Interviewer: How does a small protein cover exposed aromatic and aliphatic side chains while accommodating the charges around them? That is the problem at this site on a YbjN domain-containing protein from Actinomycetes.

The target is: MASNPAREAATEAITEAVAEAGLDMEVPREGSFLVTIPGTAKLKTLVWLEVGPHSLTLTSFFCRQPDENHGVFYRWLMQRSADMFGMAFTADEVGDVYLRGRLPLSGVTPEEVDRLLGCVLTYTDENFNAALERGFASAIRKEWAWRTERGHDTRNLRAFAHLAEQPE

The starting 70-residue minibinder is: MTEWEKKKFEETIKKLEEELEEVIEKGEEDSKLGKDLEMKLYMIKAALKSDDDDDYDLDGIIEFNNDERE

The two are predicted to dock like this:
Amino acid sequence: MASNPAREAATEAITEAVAEAGLDMEVPREGSFLVTIPGTAKLKTLVWLEVGPHSLTLTSFFCRQPDENHGVFYRWLMQRSADMFGMAFTADEVGDVYLRGRLPLSGVTPEEVDRLLGCVLTYTDENFNAALERGFASAIRKEWAWRTERGHDTRNLRAFAHLAEQPE
Amino acid sequence: MTEWEKKKFEETIKKLEEELEEVIEKGEEDSKLGKDLEMKLYMIKAALKSDDDDDYDLDGIIEFNNDERE
């Protein structure tokens, strides 16, 4: 176990920033932190922070691989990433989408951690509905139809009401 | 979270657990792949924790599939 001052300072900065923001945090294993951030479009944003030997890595699950429209979906996410601070939408080996970022340990301060957490929340909330519309339109239409046929609540689908009026 | 949304996440968990099992059998749990699998499992399980005053969490919505309601 190699303890070094930069890793210790990063851990302290994460703990301070999360506490100051009033956010829930778990420590799944030494050097790893799971932060839960409430949002609006995506109601729960989970951010995994990993303190490595040289860098802090940020990973946040965004959505699973799309059902359809794969080329448009991934191209759009790549285009959104161009203007993002410190992170980008990425696809893993099965096509699931994560926000990921990295910064050197020397840049890890409470202020920068707070900024990165705010960015994850903002970028997730701003893009979640548009991503779902592009990659899951058919599933959303089927769910809307299924719920309305049975008199079930469609509140969480309201952002997609325009899809219910469009033929496929 | 609806029953079919929960089932989709549970299928993902099962698949990730099978992959992690293979990595562990090879003695590679501390590899990049092993650590990534553990991270993904932890996050998805955390997303499924029942604190269900949020029945309408859109994370679950992208997992729905009408075929599972027959």
């Amino acid at each position: 176990m190699a303890s070094n001052p930069a890793r210790e300072a990063a851990t302290e900065a994460i703990t301070e920033a999360v506490a100051e923001a009033g956010l829930d945090m778990e420590v799944p294993r030494e050097g790893s932190f799971l932060v839960t951030i409430p949002g609006t479009a995506k109601l729960k944003t989970l951010v995994w922070l990993e303190v490595g030997p040289h860098s802090l890595t940020l990973t946040s699950f965004f959505c699973r691989q799309p059902d359809e429209n794969h080329g448009v979906f991934y191209r759009w996410l790549m285009q959104r990433s161009a203007d993002m601070f410190g992170m980008a939408f990425t696809a893993d080996e099965v096509g699931d989408v994560y926000l990921r970022g990295r910064l050197p340990l020397s840049g890890v301060t409470p202020e920068e951690v707070d900024r990165l957490l705010g960015c994850v929340l903002t970028y997730t909330d701003e893009n979640f509905n548009a991503a779902l519309e592009r990659g899951f339109a058919s599933a959303i239409r089927k769910e809307w139809a299924w719920r309305t046929e049975r008199g079930h609540d469609t509140r969480n689908l309201r952002a997609f009401a325009h899809l219910a009026e469009q033929p496929e | 979270m609806t029953e079919w949304e929960k089932k989709k996440f549970e299928e993902t968990i099962k698949k990730l657990e099978e992959e992690l099992e293979e990595v562990i059998e090879k003695g590679e749990e501390d590899s990049k792949l092993g650590k990534d699998l553990e991270m993904k499992l932890y996050m998805i399980k955390a997303a499924l924790k029942s604190d269900d005053d949020d029945d309408y969490d859109l994370d679950g919505i992208i997992e729905f599939n009408n075929d599972e309601r027959e």

Designer: Every structure and outcome here is a prediction, with no measurement behind it. Each candidate makes swaps in the template, our best binder so far.

Interviewer: What about tyrosine 42 to glutamate, isoleucine 61 to valine and asparagine 66 to alanine?

Designer: Predicted binding is essentially unchanged. On the binder's second helix, Glu42 replaces a hydrogen bond to target Glu26 with a like-charge encounter, while Val61 leaves target Leu157. New packing by binder Met43 and Ala66 may compensate.

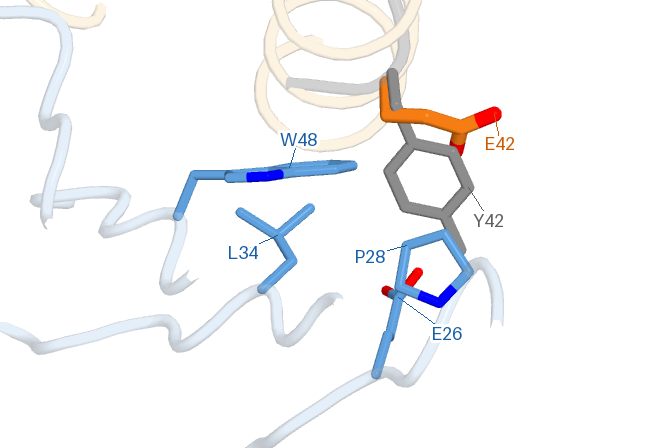
Tyrosine 42 (gray) to glutamate (orange), with target Glu26, Pro28, Leu34 and Trp48 (blue). In every panel, a dashed line is a polar contact in that particular model; the description keeps to bonds found in a majority of the models.

Interviewer: Aspartate 57 to histidine, with leucine 58 to isoleucine?

Designer: It performs about equally in silico. The pose shifts, but position 58, on the third helix, still rests against target Phe128, and His57 only grazes target Asn156.

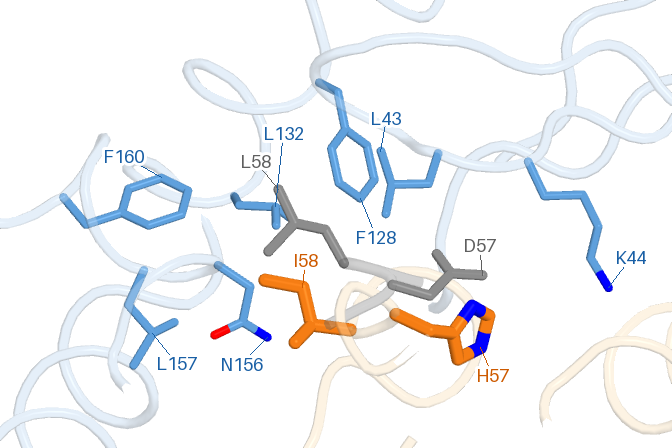
Leucine 58 to isoleucine and aspartate 57 to histidine, with target Phe128 and Asn156.

Interviewer: Glutamate 63 to lysine, phenylalanine 64 to tyrosine and arginine 69 to lysine?

Designer: Predicted binding holds level. The binder moves and loses salt bridges to target Arg64 and Glu143, suggesting these are dispensable here.

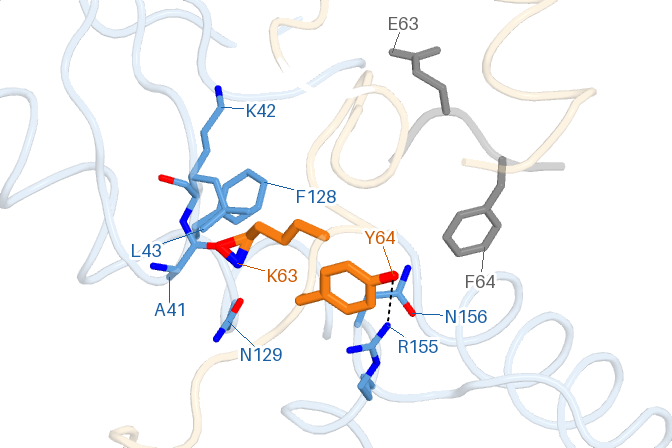
Phenylalanine 64 to tyrosine and glutamate 63 to lysine, overlaid in the new pose near target Lys42 and Leu43.

Interviewer: How about lysine 35 to threonine, tyrosine 42 to phenylalanine and phenylalanine 64 to tyrosine?

Designer: That is predicted to bind far worse. Phe42 lacks the hydroxyl for bonding to target Glu26, but no reliable arrangement emerges to show which swap matters.

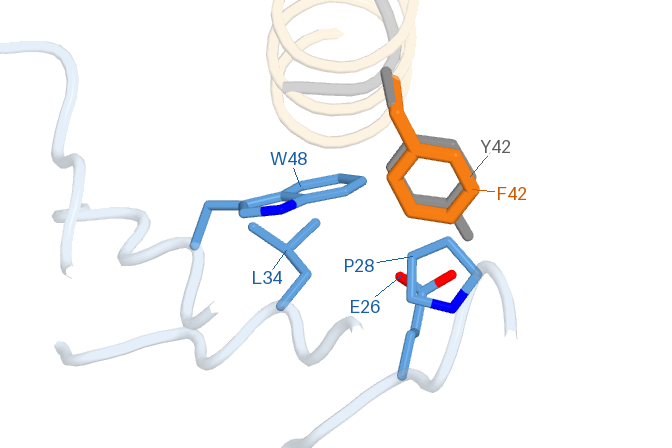
Tyrosine 42 to phenylalanine, with target Glu26 and Trp48.

Interviewer: Lysine 35 to phenylalanine, plus phenylalanine 64 to proline?

Designer: It underperforms in silico. Position 35 still meets target Arg29, but Pro64 gives up target Ile140 and Glu143. Proline's constrained backbone, just after the third helix, may contribute to the altered pose.

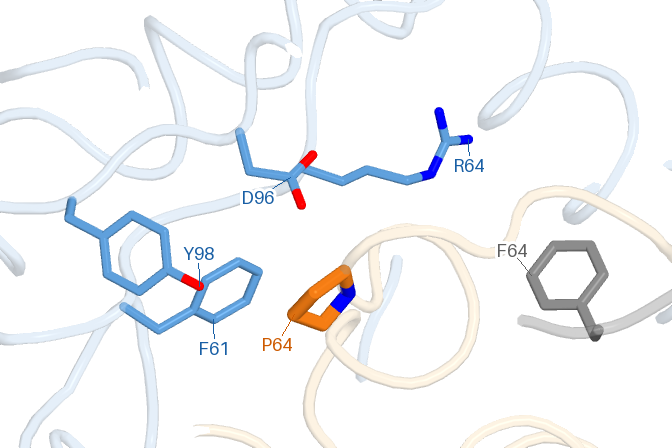
Phenylalanine 64 to proline, overlaid in the new pose near target Phe61 and Arg64.

Interviewer: Lysine 40 to methionine, isoleucine 62 to methionine and arginine 69 to lysine?

Designer: Predicted binding is greatly reduced, with no dependable placement. In the template, Lys40 pairs with target Asp92 and Glu93, Ile62 lies against target Leu132 and Phe136, and Arg69 pairs with target Glu143. Disturbing any of these could matter.

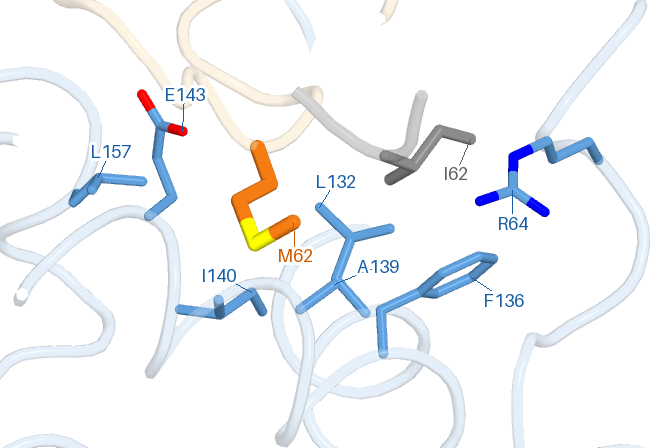
Isoleucine 62 to methionine, overlaid on the earlier pose near target Leu132 and Phe136.

Interviewer: And tyrosine 42 to histidine with phenylalanine 64 to valine?

Designer: The prediction is much the same. The smaller His42 ring retains target Pro28 and Trp48 without the Glu26 bond, and Val64 makes no lasting contact.

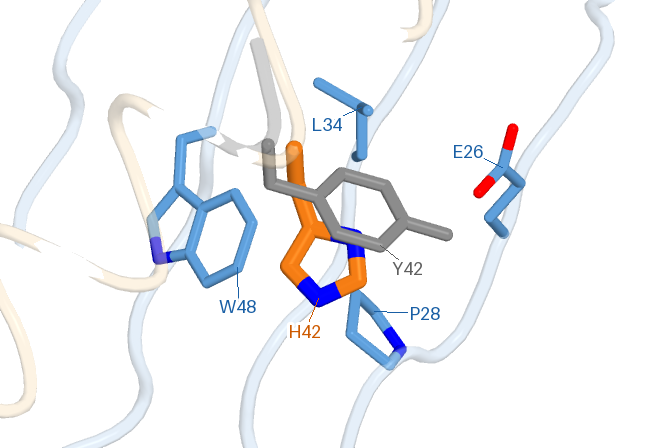
Tyrosine 42 to histidine, with target Pro28 and Trp48.

Interviewer: Methionine 39 to valine and isoleucine 61 to methionine?

Designer: This candidate is predicted to bind more weakly. The shorter Val39 keeps target Trp48 but loses Thr59, while Met61 leaves target Asn156 and Leu157 for Phe61. New salt bridges in the shifted pose apparently cannot compensate.

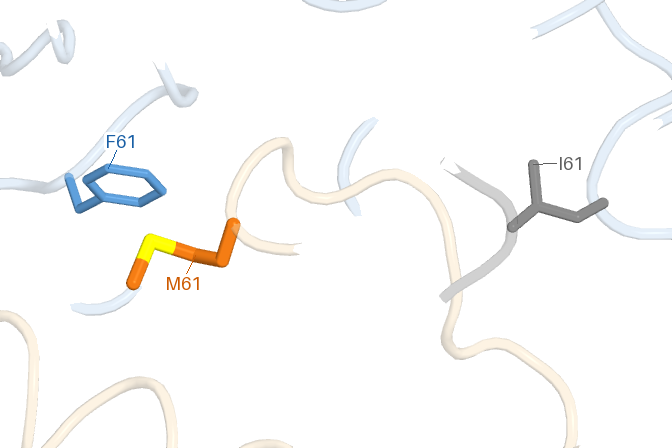
Isoleucine 61 to methionine, overlaid in the new pose beside target Phe61.

Interviewer: Tyrosine 56 to phenylalanine, with isoleucine 61 to leucine?

Designer: Predicted binding is about unchanged, so the starting design remains the template. Both positions loosen their hold around target Asn156, which suggests that this packing contributes little here.

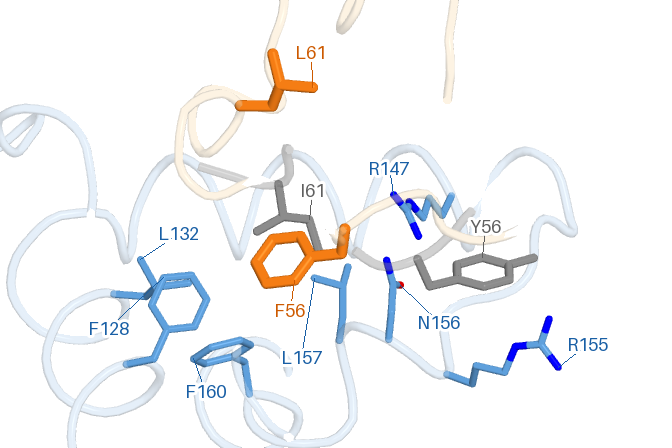
Tyrosine 56 to phenylalanine and isoleucine 61 to leucine, with target Asn156 and Leu157.

Interviewer: What of glutamate 38 to phenylalanine, leucine 58 to isoleucine and isoleucine 62 to valine?

Designer: Predicted binding is improved, and all three enter the template. Phe38 trades a salt bridge with target Arg29 for packing across Pro28, Arg29 and Trp48. As the binder resettles, Ile58 reaches target Leu132, Leu157 and Phe160 besides Phe128. Val62 adds target Cys63 and Phe128 and bonds backbone to backbone with Arg64. Fuller coverage of both nonpolar patches is a plausible cause, though no single swap can take the credit.

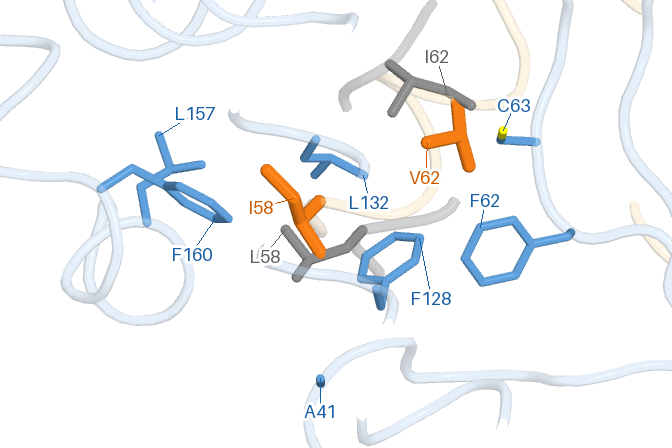
Isoleucine 62 to valine and leucine 58 to isoleucine, with target Phe128, Leu132 and Leu157.

Interviewer: Tyrosine 42 to lysine and isoleucine 58 to valine?

Designer: It is predicted to bind worse than the new template. Lys42 loses target Glu26 and Leu34, and Val58 disengages from the target's Phe128 patch as the pose changes. Valine may be too short there.

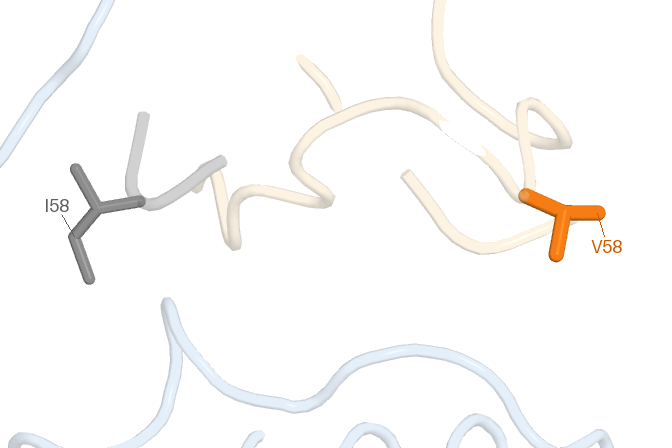
Isoleucine 58 to valine, overlaid in the new pose, with no target residue near enough to draw.

Interviewer: Glutamate 18 to lysine, serine 50 to isoleucine and tyrosine 56 to aspartate?

Designer: These roughly match the template in silico. Lys18 stays off the interface, and Asp56 loses the tyrosine's contacts. Ile50 exchanges a hydrogen bond to target Lys44 for packing on Lys44 and Leu46, so gains and losses may cancel.

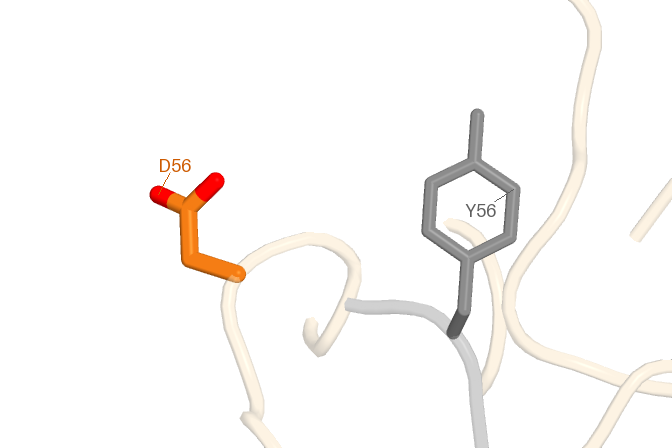
Tyrosine 56 to aspartate, overlaid in the new pose, with no target residue in drawing range.

Interviewer: Tyrosine 42 to histidine together with tyrosine 56 to aspartate?

Designer: The pair is predicted to bind more tightly and is carried forward. His42 keeps target Pro28 and Trp48, Asp56 keeps a backbone hydrogen bond with target Asn156, and binder Ala46 gains target Leu46. Other contacts disappear, so the gain is not readily explained. Each swap also appears in an earlier neutral candidate, so context seems to matter.

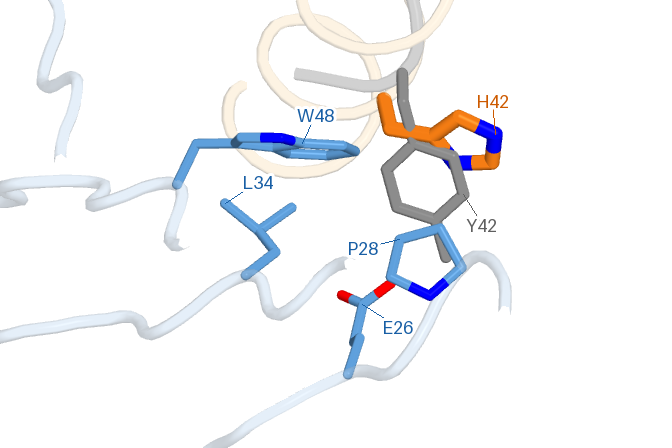
Tyrosine 42 to histidine, with target Glu26, Pro28 and Trp48.

Interviewer: Serine 50 to isoleucine and phenylalanine 64 to isoleucine?

Designer: Predicted binding is sharply reduced. Ile50 packs against target Lys44 and Leu46 but forfeits the hydrogen bond to Lys44, while position 64 stays peripheral. Binder Lys49 also loses its salt bridge to target Glu26, and binder Ile61 its bond to target Arg64. These polar losses may add up.

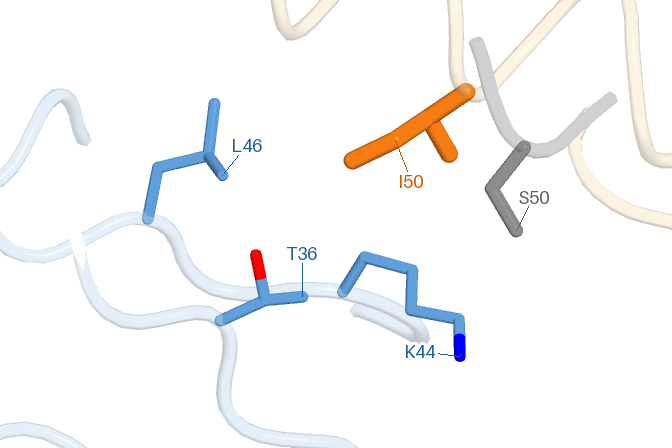
Serine 50 to isoleucine, with target Lys44 and Leu46.

Interviewer: Lysine 40 to methionine, with glutamate 63 to serine?

Designer: It underperforms badly in silico, finding no trustworthy pose. Methionine cannot replace lysine's salt bridges to target Asp92 and Glu93. Both candidates carrying it fare far worse, which implicates the lost charge, although neither isolates it.

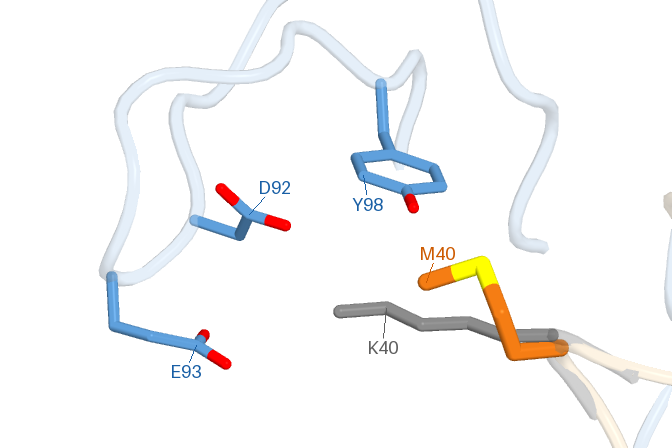
Lysine 40 to methionine, overlaid on the earlier pose near target Asp92, Glu93 and Tyr98.

Interviewer: Histidine 42 to phenylalanine and glutamate 63 to glycine?

Designer: That is predicted to bind more weakly. Phe42 touches more of the target, adding Glu26 and Leu34, but Gly63 loses target Phe61 and may loosen the third helix. Binder Lys49 also loses its salt bridge.

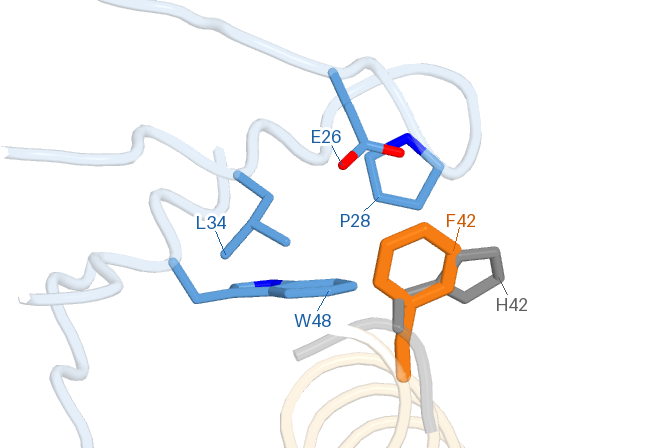
Histidine 42 to phenylalanine, with target Glu26, Leu34 and Trp48.

Interviewer: Aspartate 36 to asparagine, plus phenylalanine 64 to leucine?

Designer: Predicted binding is reduced. Asn36 removes a like charge near target Glu93, and Leu64 gains a backbone bond to target Arg64. However, binder Asn65 and Asn66 lose hydrogen bonds to target Asp67 and Ala139, perhaps outweighing that.

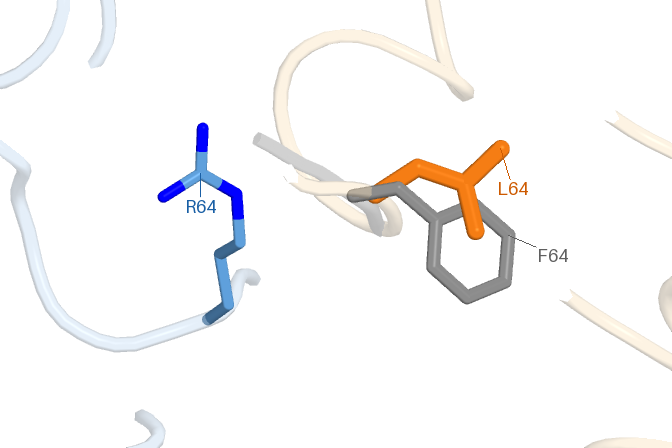
Phenylalanine 64 to leucine, beside target Arg64.

Interviewer: Phenylalanine 64 to isoleucine and glutamate 70 to proline?

Designer: This outperforms the template in silico, and both swaps are kept. Position 64 still only brushes target Arg64. Where glutamate skims target Arg150, Pro70 makes backbone hydrogen bonds to Trp146 and Arg150, possibly because its ring steadies the binder's tail.

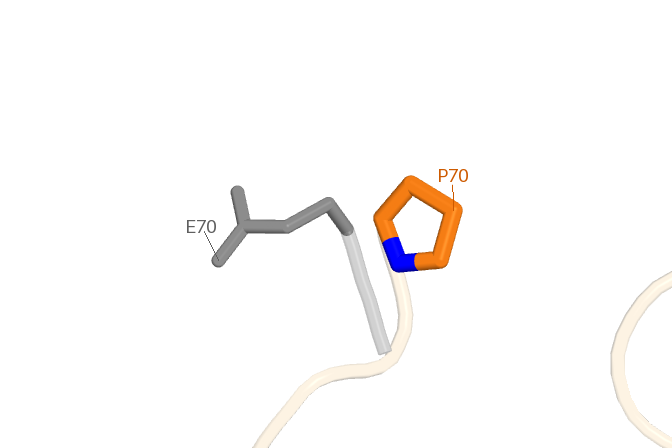
Glutamate 70 to proline, with no target residue close enough to draw.

Interviewer: Which design is best overall?

Designer: That last candidate, which is predicted to bind far better than the start, with a confidently modelled interface. It carries Phe38, His42, Asp56, Ile58, Val62, Ile64 and Pro70.

Its sequence is: MTEWEKKKFEETIKKLEEELEEVIEKGEEDSKLGKDLFMKLHMIKAALKSDDDDDDDIDGIVEINNDERP

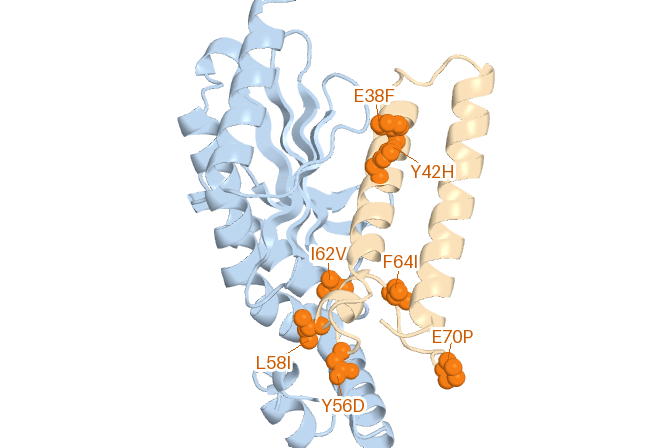
The final complex, with the target pale blue, the binder pale orange and the changed side chains as orange spheres.

Interviewer: So what does this target want?

Designer: The predictions favor covering two nonpolar patches, though grouped swaps leave individual roles inferred. On the binder's second helix, Phe38, Met39, His42 and Met43 surround target Trp48 with rings and flexible side chains. On the third, the branched Ile58, Ile61 and Val62 cover target Phe128, Leu132 and Phe136.

Around those patches, they favor a positive charge at binder position 40 facing target Asp92, binder Lys49 opposite target Glu26, and a small polar residue at 50 near target Lys44. Binder Asp56 and Pro70 add backbone hydrogen bonds.

They disfavor candidates that neutralize position 40, shorten 39 or 58 to valine, or place glycine at 63 or proline at 64. Extra nonpolar contact appears most useful when the surrounding polar anchors survive.